A tryptophan on a strand is the only aromatic residue in the site studied here, which it shares with small loop residues, aliphatic side chains and a few acids. The target is a nuclear transport factor 2 family protein from Paraburkholderia, possibly just one domain of it. The binder is a nanobody of 114 residues.

Target sequence: MSLPENGSVEFALTLLLNRFFVYLDDRKYDELIRLFAANGVWHRQGVTLEGPAKILDALQARPADLTTRHLLTNVVPVVESADSVQAVMYITVFADNGPQQPSPLPMALPLQVGVYRARFVLIDEWRIAELRGDPTFRRADR

Starting nanobody: DVQLQESGGGLVQAGGSLRLSCAASGSIHSFLAIGWWRQAPGKEREFVARIWRDGKIDLADSVKGRFTISIDSAENTLALQMNRLKPEDTAVYYCFAIGARRYWGQGTQVTVSS

The two are predicted to dock like this:
């Protein structure tokens, strides 16, 4: 049996997380906040953002000339109960502040590599209840 | 999307046996848990039995020693073997699963006559 299968919790959560970071990088913030539970929390950049409205406000403040790519790897779900799962994952972030032209942008070292931890709750569908990212490596010249 | 379909309900005398089946359109082994709830007329839905993906089984106290839950991997079905049935086991029995989301079947009626 290959990983993951349709219907599996691991597949659903991995897809949810891939969508999260694609929405973040593509500035699809309305789609992104729908991945959170109504009382979901994101501990971001030293600030605790409680609920989709606070998360949206924080994301809309990202610089307009910022280009990011969050590369998701090493997703490991840990089941806590029938309706609660935690996951750990590695995120490699590339970032550049500048007009996106011409493509591609110049290559630099990753801005950071870190560990994200997420907790999911099952309402009728899985939603992010809590999210936290902790850098392990950060580019010295930034 | 995953669909769950129950079968095997019916009328049975007290002390008798009945076997319920639940067919799933997706792989049963990919669910975190799959099992049965029941609802008697005028009562709230109550848990009956569940198999976790790691094989752990939970049974409600009211059915321990009488009901056995199992998975047929080849047929991709969940079964509930109900022995020594009592009138208080009369209910609509629902298959449920936890996976990419929460799933419920349509229910099958079990009626135990005294």
């Amino acid at each position: 049996m290959s990983l993951p299968e349709n219907g599996s919790v691991e597949f659903a959560l991995t897809l949810l997380l891939n969508r999260f970071f694609v929405y973040l990088d593509d500035r699809k913030y309305d789609e992104l906040i729908r991945l959170f539970a109504a009382n979901g929390v994101w501990h971001r950049q030293g600030v605790t953002l409680e609920g989709p409205a606070k998360i949206l406000d924080a994301l809309q403040a990202r610089p307009a000339d910022l280009t990011t790519r969050h590369l998701l790897t090493n997703v490991v779900p840990v089941v806590e109960s029938a309706d609660s799962v935690q996951a750990v994952m590695y995120i490699t972030v590339f970032a550049d502040n500048g007009p996106q032209q011409p493509s591609p942008l110049p290559m630099a070292l990753p801005l950071q590599v870190g560990v994200y931890r997420a907790r999911f709750v099952l309402i009728d569908e899985w939603r992010i209840a809590e999210l936290r990212g902790d850098p392990t490596f950060r580019r010295a010249d930034r | 999307d995953v669909q769950l379909q129950e079968s095997g309900g019916g009328l049975v005398q007290a002390g008798g046996s009945l076997r319920l089946s639940c067919a799933a359109s997706g792989s049963i082994h990919s669910f975190l848990a799959i099992g049965w709830w029941r609802q008697a007329p005028g009562k709230e839905r109550e848990f009956v039995a569940r198999i976790w993906r790691d094989g752990k089984i939970d049974l409600a106290d009211s059915v321990k020693g009488r009901f056995t839950i199992s998975i047929d991997s080849a047929e991709n079905t969940l079964a509930l073997q109900m022995n020594r049935l009592k009138p208080e086991d009369t209910a609509v029995y629902y298959c449920f699963a936890i996976g990419a989301r929460r799933y419920w079947g349509q229910g099958t009626q079990v009626t135990v006559s005294s």

Every structure and every verdict on binding below comes from computation, and none from experiment. Numbering runs sequentially along each chain, without an antibody scheme. Edits are always made in the nanobody, mostly in its binding loops, CDR1, CDR2 and CDR3. Each step is compared with the template, the best design so far.

Problem. Step 1 changes phenylalanine 31 to isoleucine in CDR1 and glycine 99 to tyrosine in CDR3. Phe31 grazes the target's Gly7, and the backbone of Gly99 hydrogen-bonds to the target's Trp126. How does the variant rank?

Solution. It ranks worse, and no reliable pose emerges. A ring may crowd the close backbone approach that glycine allows, though either edit could be responsible.

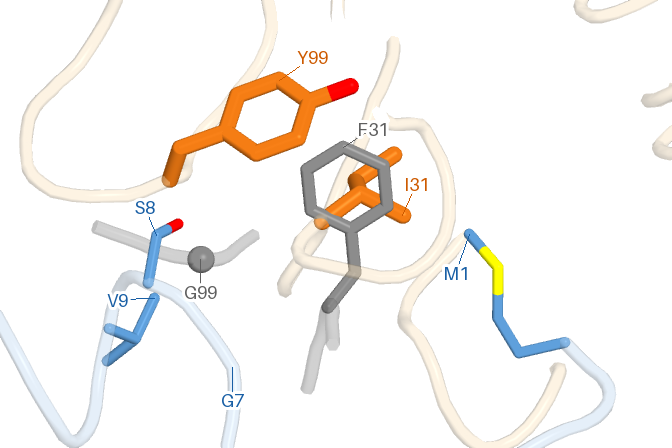
Glycine 99 to tyrosine and phenylalanine 31 to isoleucine near target Gly7, Ser8 and Val9, with old side chains gray, new ones orange and target residues blue. In every panel, a dashed line is a polar contact in that particular model; only those that persist from model to model count as bonds in the text.

Problem. Step 2 changes serine 30 to asparagine and leucine 32 to phenylalanine, both in CDR1. Ser30 rests on the target's Ser8, and Leu32 on its Val79 and Ala82. What follows?

Solution. The variant is inferior by the score and cannot be placed with confidence. A rigid ring may fit the target's loop less well than leucine, but that edit is not tested alone.

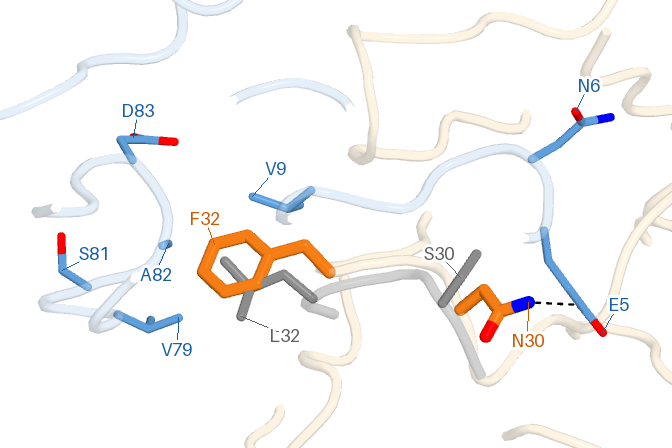
Leucine 32 to phenylalanine and serine 30 to asparagine near target Asn6, Val79 and Ala82.

Problem. Step 3 changes phenylalanine 31 to tyrosine, glycine 99 to arginine and alanine 100 to leucine. Phe31 skims the target's Gly7, Gly99 bonds to its Trp126, and Ala100 lies against Gly7, sharing a backbone hydrogen bond. How do larger residues fare?

Solution. They rank worse, with the pose uncertain. Backbone bonds require the chains to come close, which added bulk in CDR3 plausibly hinders.

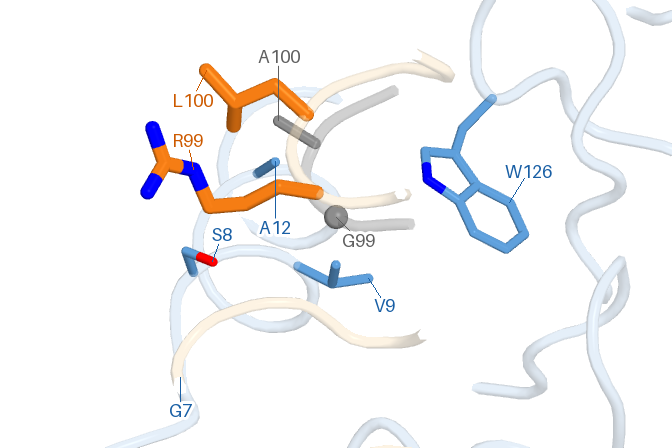
Alanine 100 to leucine and glycine 99 to arginine beside target Gly7, Ala12 and Trp126.

Problem. Step 4 changes arginine 101 to asparagine and arginine 102 to tyrosine in CDR3. Arg101 touches the target's Glu125, while Arg102 touches its Leu122 and makes a backbone bond with Asp124. What is the effect?

Solution. By the score the result is inferior, and it has no dependable pose. Removing two positive charges beside an acidic stretch may contribute.

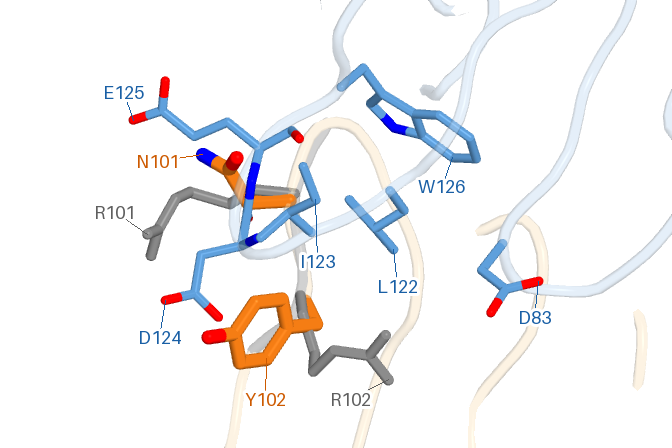
Arginine 102 to tyrosine and arginine 101 to asparagine, laid onto the template's pose near target Leu122, Asp124 and Glu125.

Problem. Step 5 changes serine 30 to phenylalanine, phenylalanine 31 to threonine and arginine 102 to glutamine. The old residues meet, respectively, the target's Ser8, Gly7 (faintly), and Leu122 and Asp124. Where does this land?

Solution. It ranks about level, so the template stays. Phe30 rests on target Ser8, Thr31 has no steady partner, and Gln102 keeps Leu122 without the bond to Asp124. The nanobody's Arg101 also leaves Glu125. The edits may each matter little, or may offset one another.

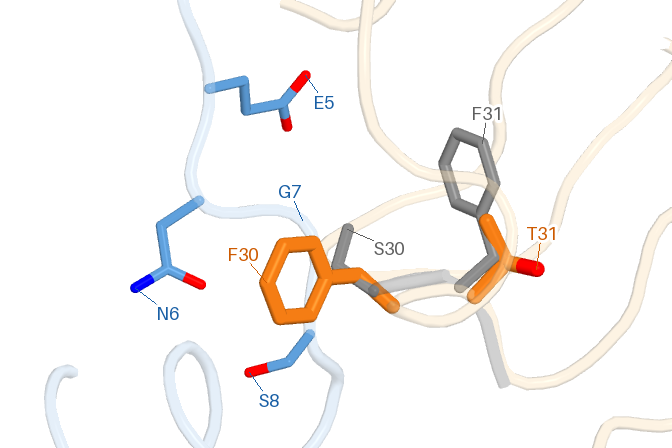
Serine 30 to phenylalanine and phenylalanine 31 to threonine near target Asn6, Gly7 and Ser8.

Problem. Step 6 changes serine 30 to asparagine, leucine 32 to phenylalanine and alanine 100 to arginine. The originals touch the target's Ser8, its Val79 and Ala82, and its Gly7, respectively. What does arginine do for the pair from step 2?

Solution. This version also ranks worse than the template and lacks a trustworthy pose. Arginine does not rescue the pair, and its own effect remains unknown.

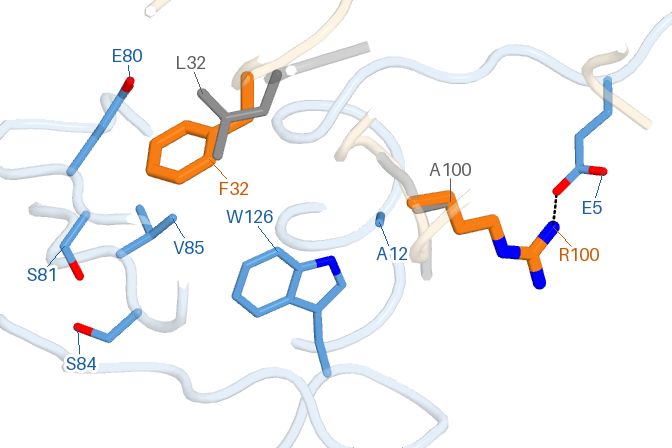
Leucine 32 to phenylalanine and alanine 100 to arginine near target Ala12, Ser81, Val85 and Trp126.

Problem. Step 7 changes serine 30 to tyrosine and isoleucine 98 to valine. Ser30 contacts the target's Ser8, and Ile98, in CDR3, contacts its Leu122. How does the pair compare?

Solution. It is superior by the score and becomes the template. Tyr30 covers target Asn6 as well as Ser8, while Val98 still reaches Leu122. Wider coverage of the loop may help, but phenylalanine brings no net gain in step 5, and the valine may matter too.

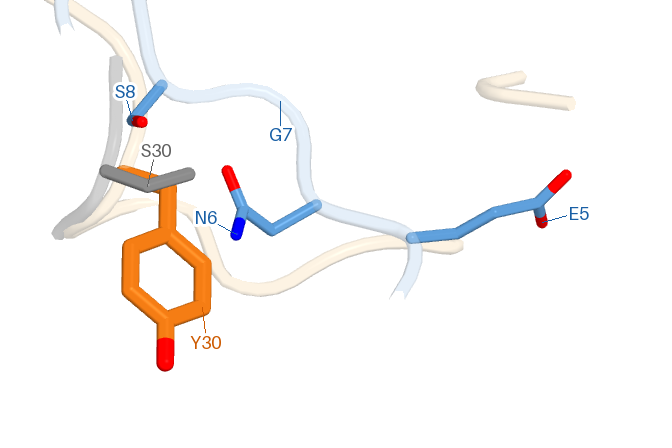
Serine 30 to tyrosine beside target Asn6, Gly7 and Ser8.

Problem. Step 8 changes arginine 53 to alanine, alanine 100 to serine and arginine 101 to isoleucine. Arg53, in CDR2, forms a salt bridge with the target's Glu10, Ala100 bonds to its Gly7, and Arg101 touches its Glu125. What happens?

Solution. The design ranks far worse, without a credible pose. Alanine cannot pair with a glutamate, so the salt bridge is a likely loss, although three edits share the result.

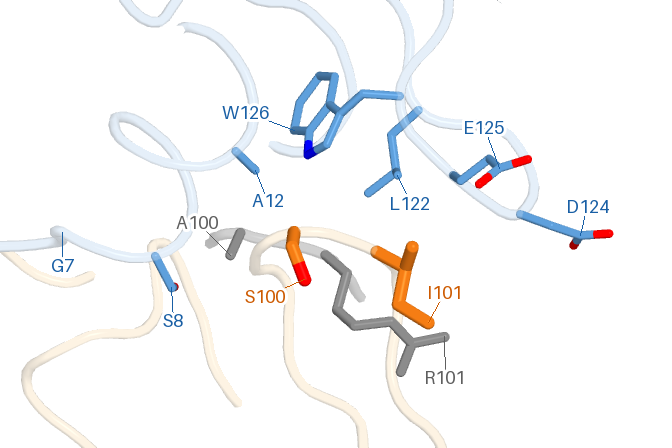
Alanine 100 to serine and arginine 101 to isoleucine near target Gly7, Glu125 and Trp126.

Problem. Step 9 changes tryptophan 52 to isoleucine and aspartate 54 to asparagine in CDR2. Trp52 lies on the target's Ser81 and Ala82, while Asp54 has no lasting contact. What is the outcome?

Solution. The variant is far superior by the score, and both edits enter the template. Ile52 keeps the same partners, and Asn54 hydrogen-bonds to the backbone of target Glu80. The nanobody's Leu32 trades target Val79 for Glu80, Ser81 and Val85, while Val98 and Arg101 lose their packing on Leu122 and Glu125.

A smaller residue at 52 may let the binder settle closer. The amide at 54 can donate a hydrogen bond, which aspartate cannot, and it removes a negative charge near an acidic loop. The two contributions cannot be separated.

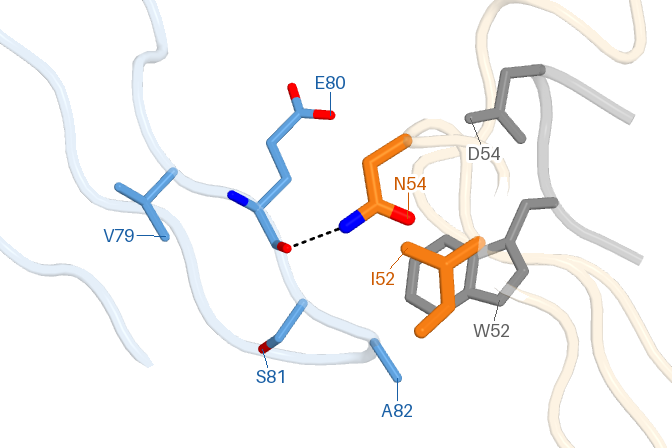
Tryptophan 52 to isoleucine and aspartate 54 to asparagine against target Glu80, Ser81 and Ala82.

Problem. Step 10 changes serine 27 to histidine, tyrosine 30 to methionine and arginine 101 to serine. In the current template, Ser27 has no steady partner, Tyr30 touches the target's Ser8, and Arg101 brushes its Leu122 and Trp126. How does the trio score?

Solution. It ranks better, and all three edits are carried forward. Met30 lies across target Gly7 and Ser8, while His27 and Ser101 engage no more than their predecessors. Flexible methionine may follow this loop more closely than a ring, though the edits are not isolated.

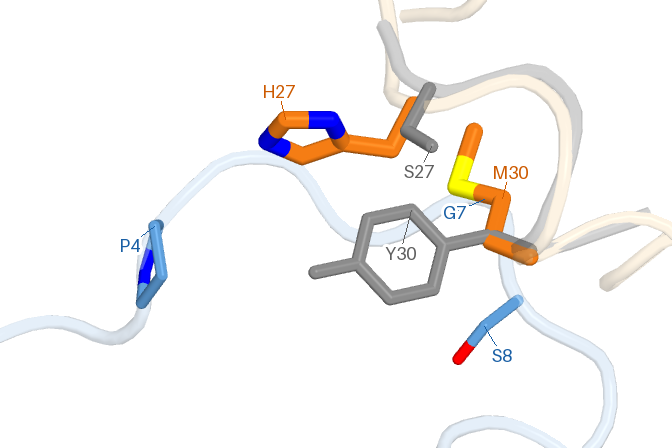
Tyrosine 30 to methionine and serine 27 to histidine near target Pro4, Gly7 and Ser8.

Problem. Step 11 changes arginine 50 to glutamine and arginine 102 to tyrosine. Arg50, in CDR2, leans on the target's Ala82. Arg102 lies on its Leu122 and now hydrogen-bonds to the backbone of Leu122 and Ile123. What results?

Solution. The design is far inferior by the score, with no convincing pose. Tyrosine lacks arginine's several hydrogen-bond donors, which may matter here, and losing charge at 50 could also hurt.

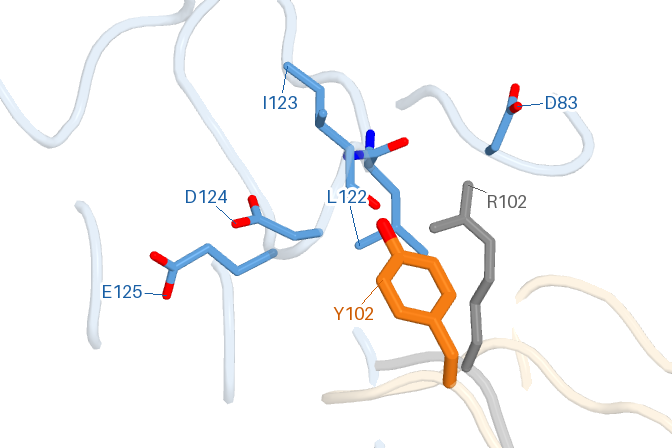
Arginine 102 to tyrosine, laid onto the template's pose beside target Leu122, Ile123 and Asp124.

Problem. Step 12 changes methionine 30 to serine, asparagine 54 to glycine and aspartate 58 to glutamate. Met30 covers the target's Gly7 and Ser8, Asn54 bonds to its Glu80, and Asp58 makes no steady contact. How does this compare?

Solution. It ranks worse. None of the new residues holds a contact, and the nanobody's Leu32 slips off target Ala82. The lost packing and hydrogen bond are the probable causes.

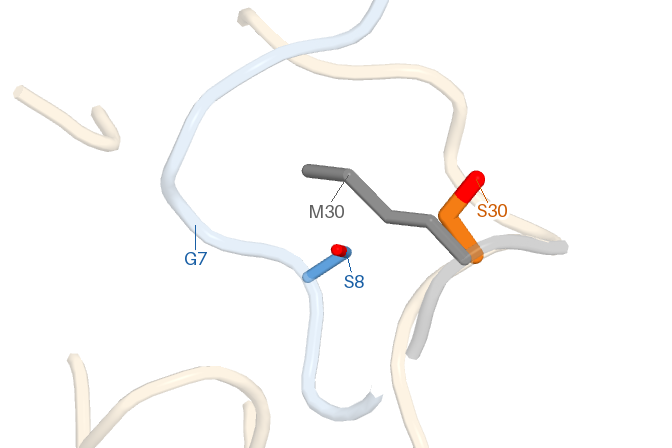
Methionine 30 to serine next to target Gly7 and Ser8.

Problem. Step 13 changes glycine 99 to aspartate and alanine 100 to valine. Both backbones now bond to the target's Trp126, and Ala100 also touches and bonds to its Gly7. What does the score say?

Solution. The variant is inferior, although it gains contacts. Asp99 bonds to the backbone of target Gly7 and Val9 and touches Gly7 and Ser8. Val100 adds Ala12 but loses the backbone bond with Gly7, and both bonds to Trp126 survive. That lost bond, or the cost of burying a charge, may outweigh the gains.

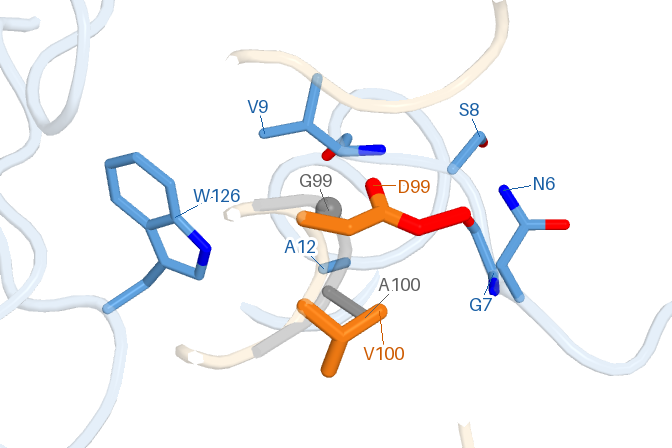
Alanine 100 to valine and glycine 99 to aspartate among target Gly7, Val9, Ala12 and Trp126.

Problem. Step 14 changes arginine 53 to tyrosine and valine 98 to leucine. Arg53 now bridges to both Glu10 and Glu80 of the target, and Val98 lightly touches its Ala82, Leu122 and Trp126. How does the exchange fare?

Solution. It ranks far worse, and its placement is unreliable. As in step 8, a neutral residue at 53 cannot form salt bridges, a likely cause, though the leucine may contribute.

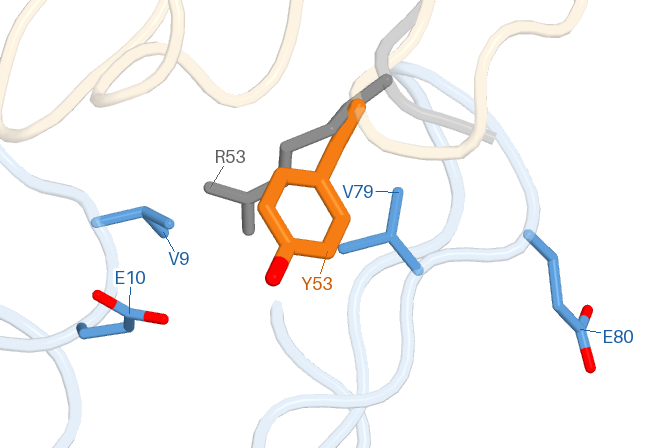
Arginine 53 to tyrosine near target Glu10 and Glu80.

Problem. Step 15 changes methionine 30 to asparagine and glycine 99 to phenylalanine. Met30 rests on the target's Gly7 and Ser8, and Gly99 bonds to its Trp126. What comes of it?

Solution. By the score it is far inferior. Asn30 finds no steady partner, while Phe99 moves onto target Gly7 and Ser8 and keeps the bond to Trp126. Covering that loop from position 99 apparently does not replace covering it from 30.

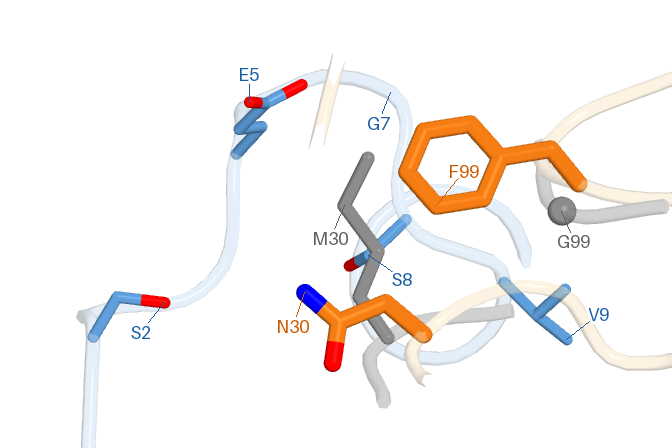
Glycine 99 to phenylalanine and methionine 30 to asparagine near target Gly7, Ser8 and Val9.

Problem. Step 16 changes methionine 30 to serine and valine 98 to isoleucine, restoring two starting residues. Met30 touches the target's Gly7 and Ser8, while Val98 skims its Ala82, Leu122 and Trp126. Where does this rank?

Solution. It ranks far worse. Ser30 only grazes target Glu5 and Ser8, and Ile98 presses on Leu122. The nanobody's Leu32 drifts from target Glu80 and Ser81 back to Val79, and Ile52 loses Ser81. This suggests that the fit reached in step 9 depends on one or both edited positions.

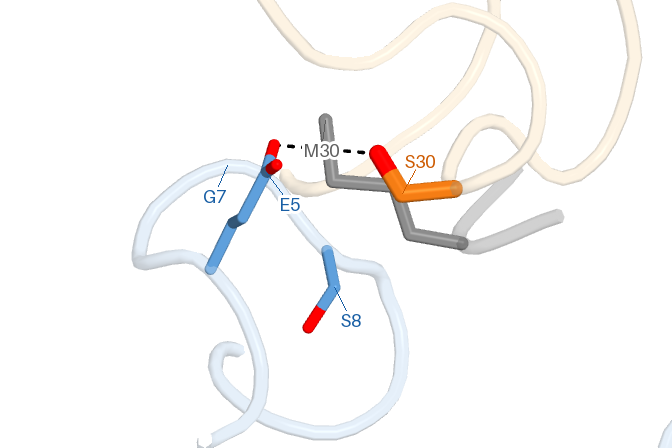
Methionine 30 to serine beside target Glu5, Gly7 and Ser8.

Problem. Step 17 changes methionine 30 to alanine, valine 98 to phenylalanine and glycine 99 to serine. These positions meet the target's Gly7 and Ser8, its Ala82, Leu122 and Trp126 (lightly), and its Trp126, respectively. What is the result?

Solution. The variant is far inferior by the score and has no well-defined pose. Less reach at 30 and more bulk in CDR3 may both be at fault.

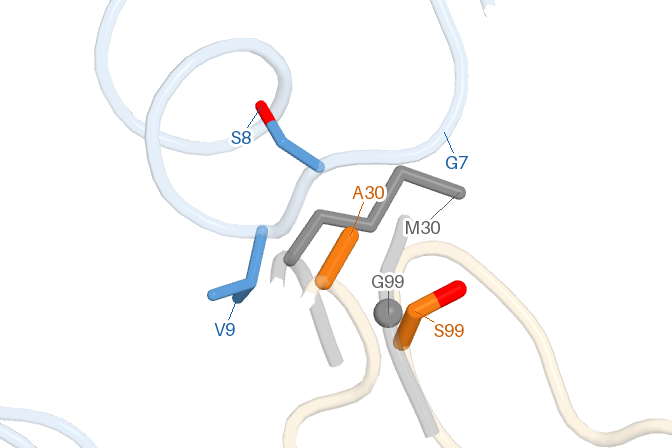
Glycine 99 to serine and methionine 30 to alanine near target Gly7, Ser8 and Val9.

Problem. Step 18 changes leucine 32 to threonine, arginine 50 to glutamate and alanine 100 to proline. Leu32 contacts the target's Glu80 through Asp83, Val85 and Trp126. Arg50 touches its Ala82, and Ala100 bonds to its Gly7 and Trp126. How does the design do?

Solution. It ranks far worse. Thr32 touches only target Val9, Val79 and Ala82, bonding to the last one's backbone, and Glu50 hardly reaches Ala82. Pro100 touches Gly7, Ser8 and Ala12 and still bonds to Trp126, but has no backbone NH and loses the Gly7 bond.

Elsewhere, the nanobody's Arg53 gains target Val79 but gives up its bridge to Glu80, Met30 loses Gly7, and Ile52 loses Ala82. Thinner packing and a new negative charge near the acidic loop probably both count.

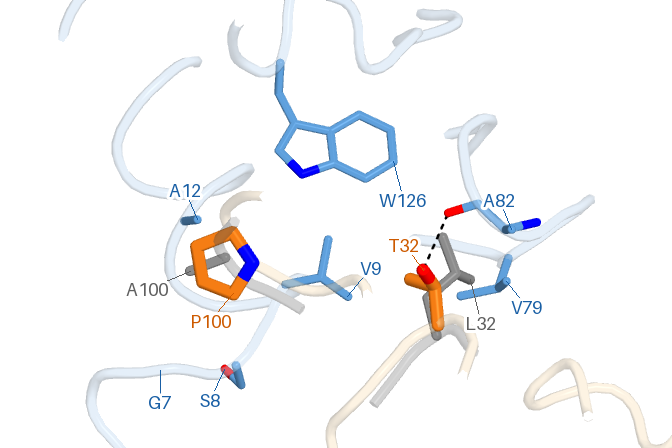
Leucine 32 to threonine and alanine 100 to proline among target Gly7, Ala12, Val79, Ala82 and Trp126.

The best design overall is the template from step 10, carrying His27, Met30, Ile52, Asn54, Val98 and Ser101. It ranks far better than the start, and its predicted interface is moderately confident.

Final nanobody: DVQLQESGGGLVQAGGSLRLSCAASGHIHMFLAIGWWRQAPGKEREFVARIIRNGKIDLADSVKGRFTISIDSAENTLALQMNRLKPEDTAVYYCFAVGASRYWGQGTQVTVSS

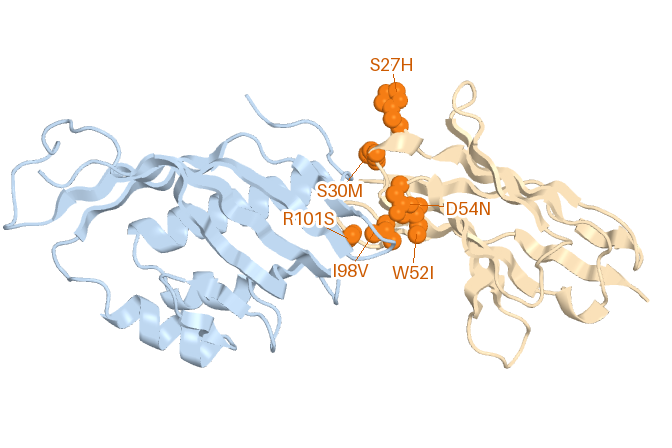
The whole final complex, with the target pale blue, the binder pale orange and side chains that differ from the start as orange spheres.

Because the edits come in groups, the preferences of single positions are inferences. Against the target's stretch from Glu80 to Val85, the predictions favor aliphatic residues, leucine at 32 and isoleucine at 52, with a neutral hydrogen-bond donor at 54 and arginine at 50. They favor a positive charge at 53 to pair with target Glu10 and Glu80, and a long, flexible, nonpolar side chain at 30 to cover target Gly7 and Ser8.

In CDR3 they favor small residues, Val98, Gly99 and Ala100, the last two bringing their backbone to target Trp126 and Gly7. Arginine at 102 supplies hydrogen bonds to the backbone of target Leu122 and Ile123. For predicted binding, avoid added bulk at 98 to 100, a ring or a short polar residue at 32, short side chains at 30, tyrosine at 102, and loss of positive charge at 50 or 53.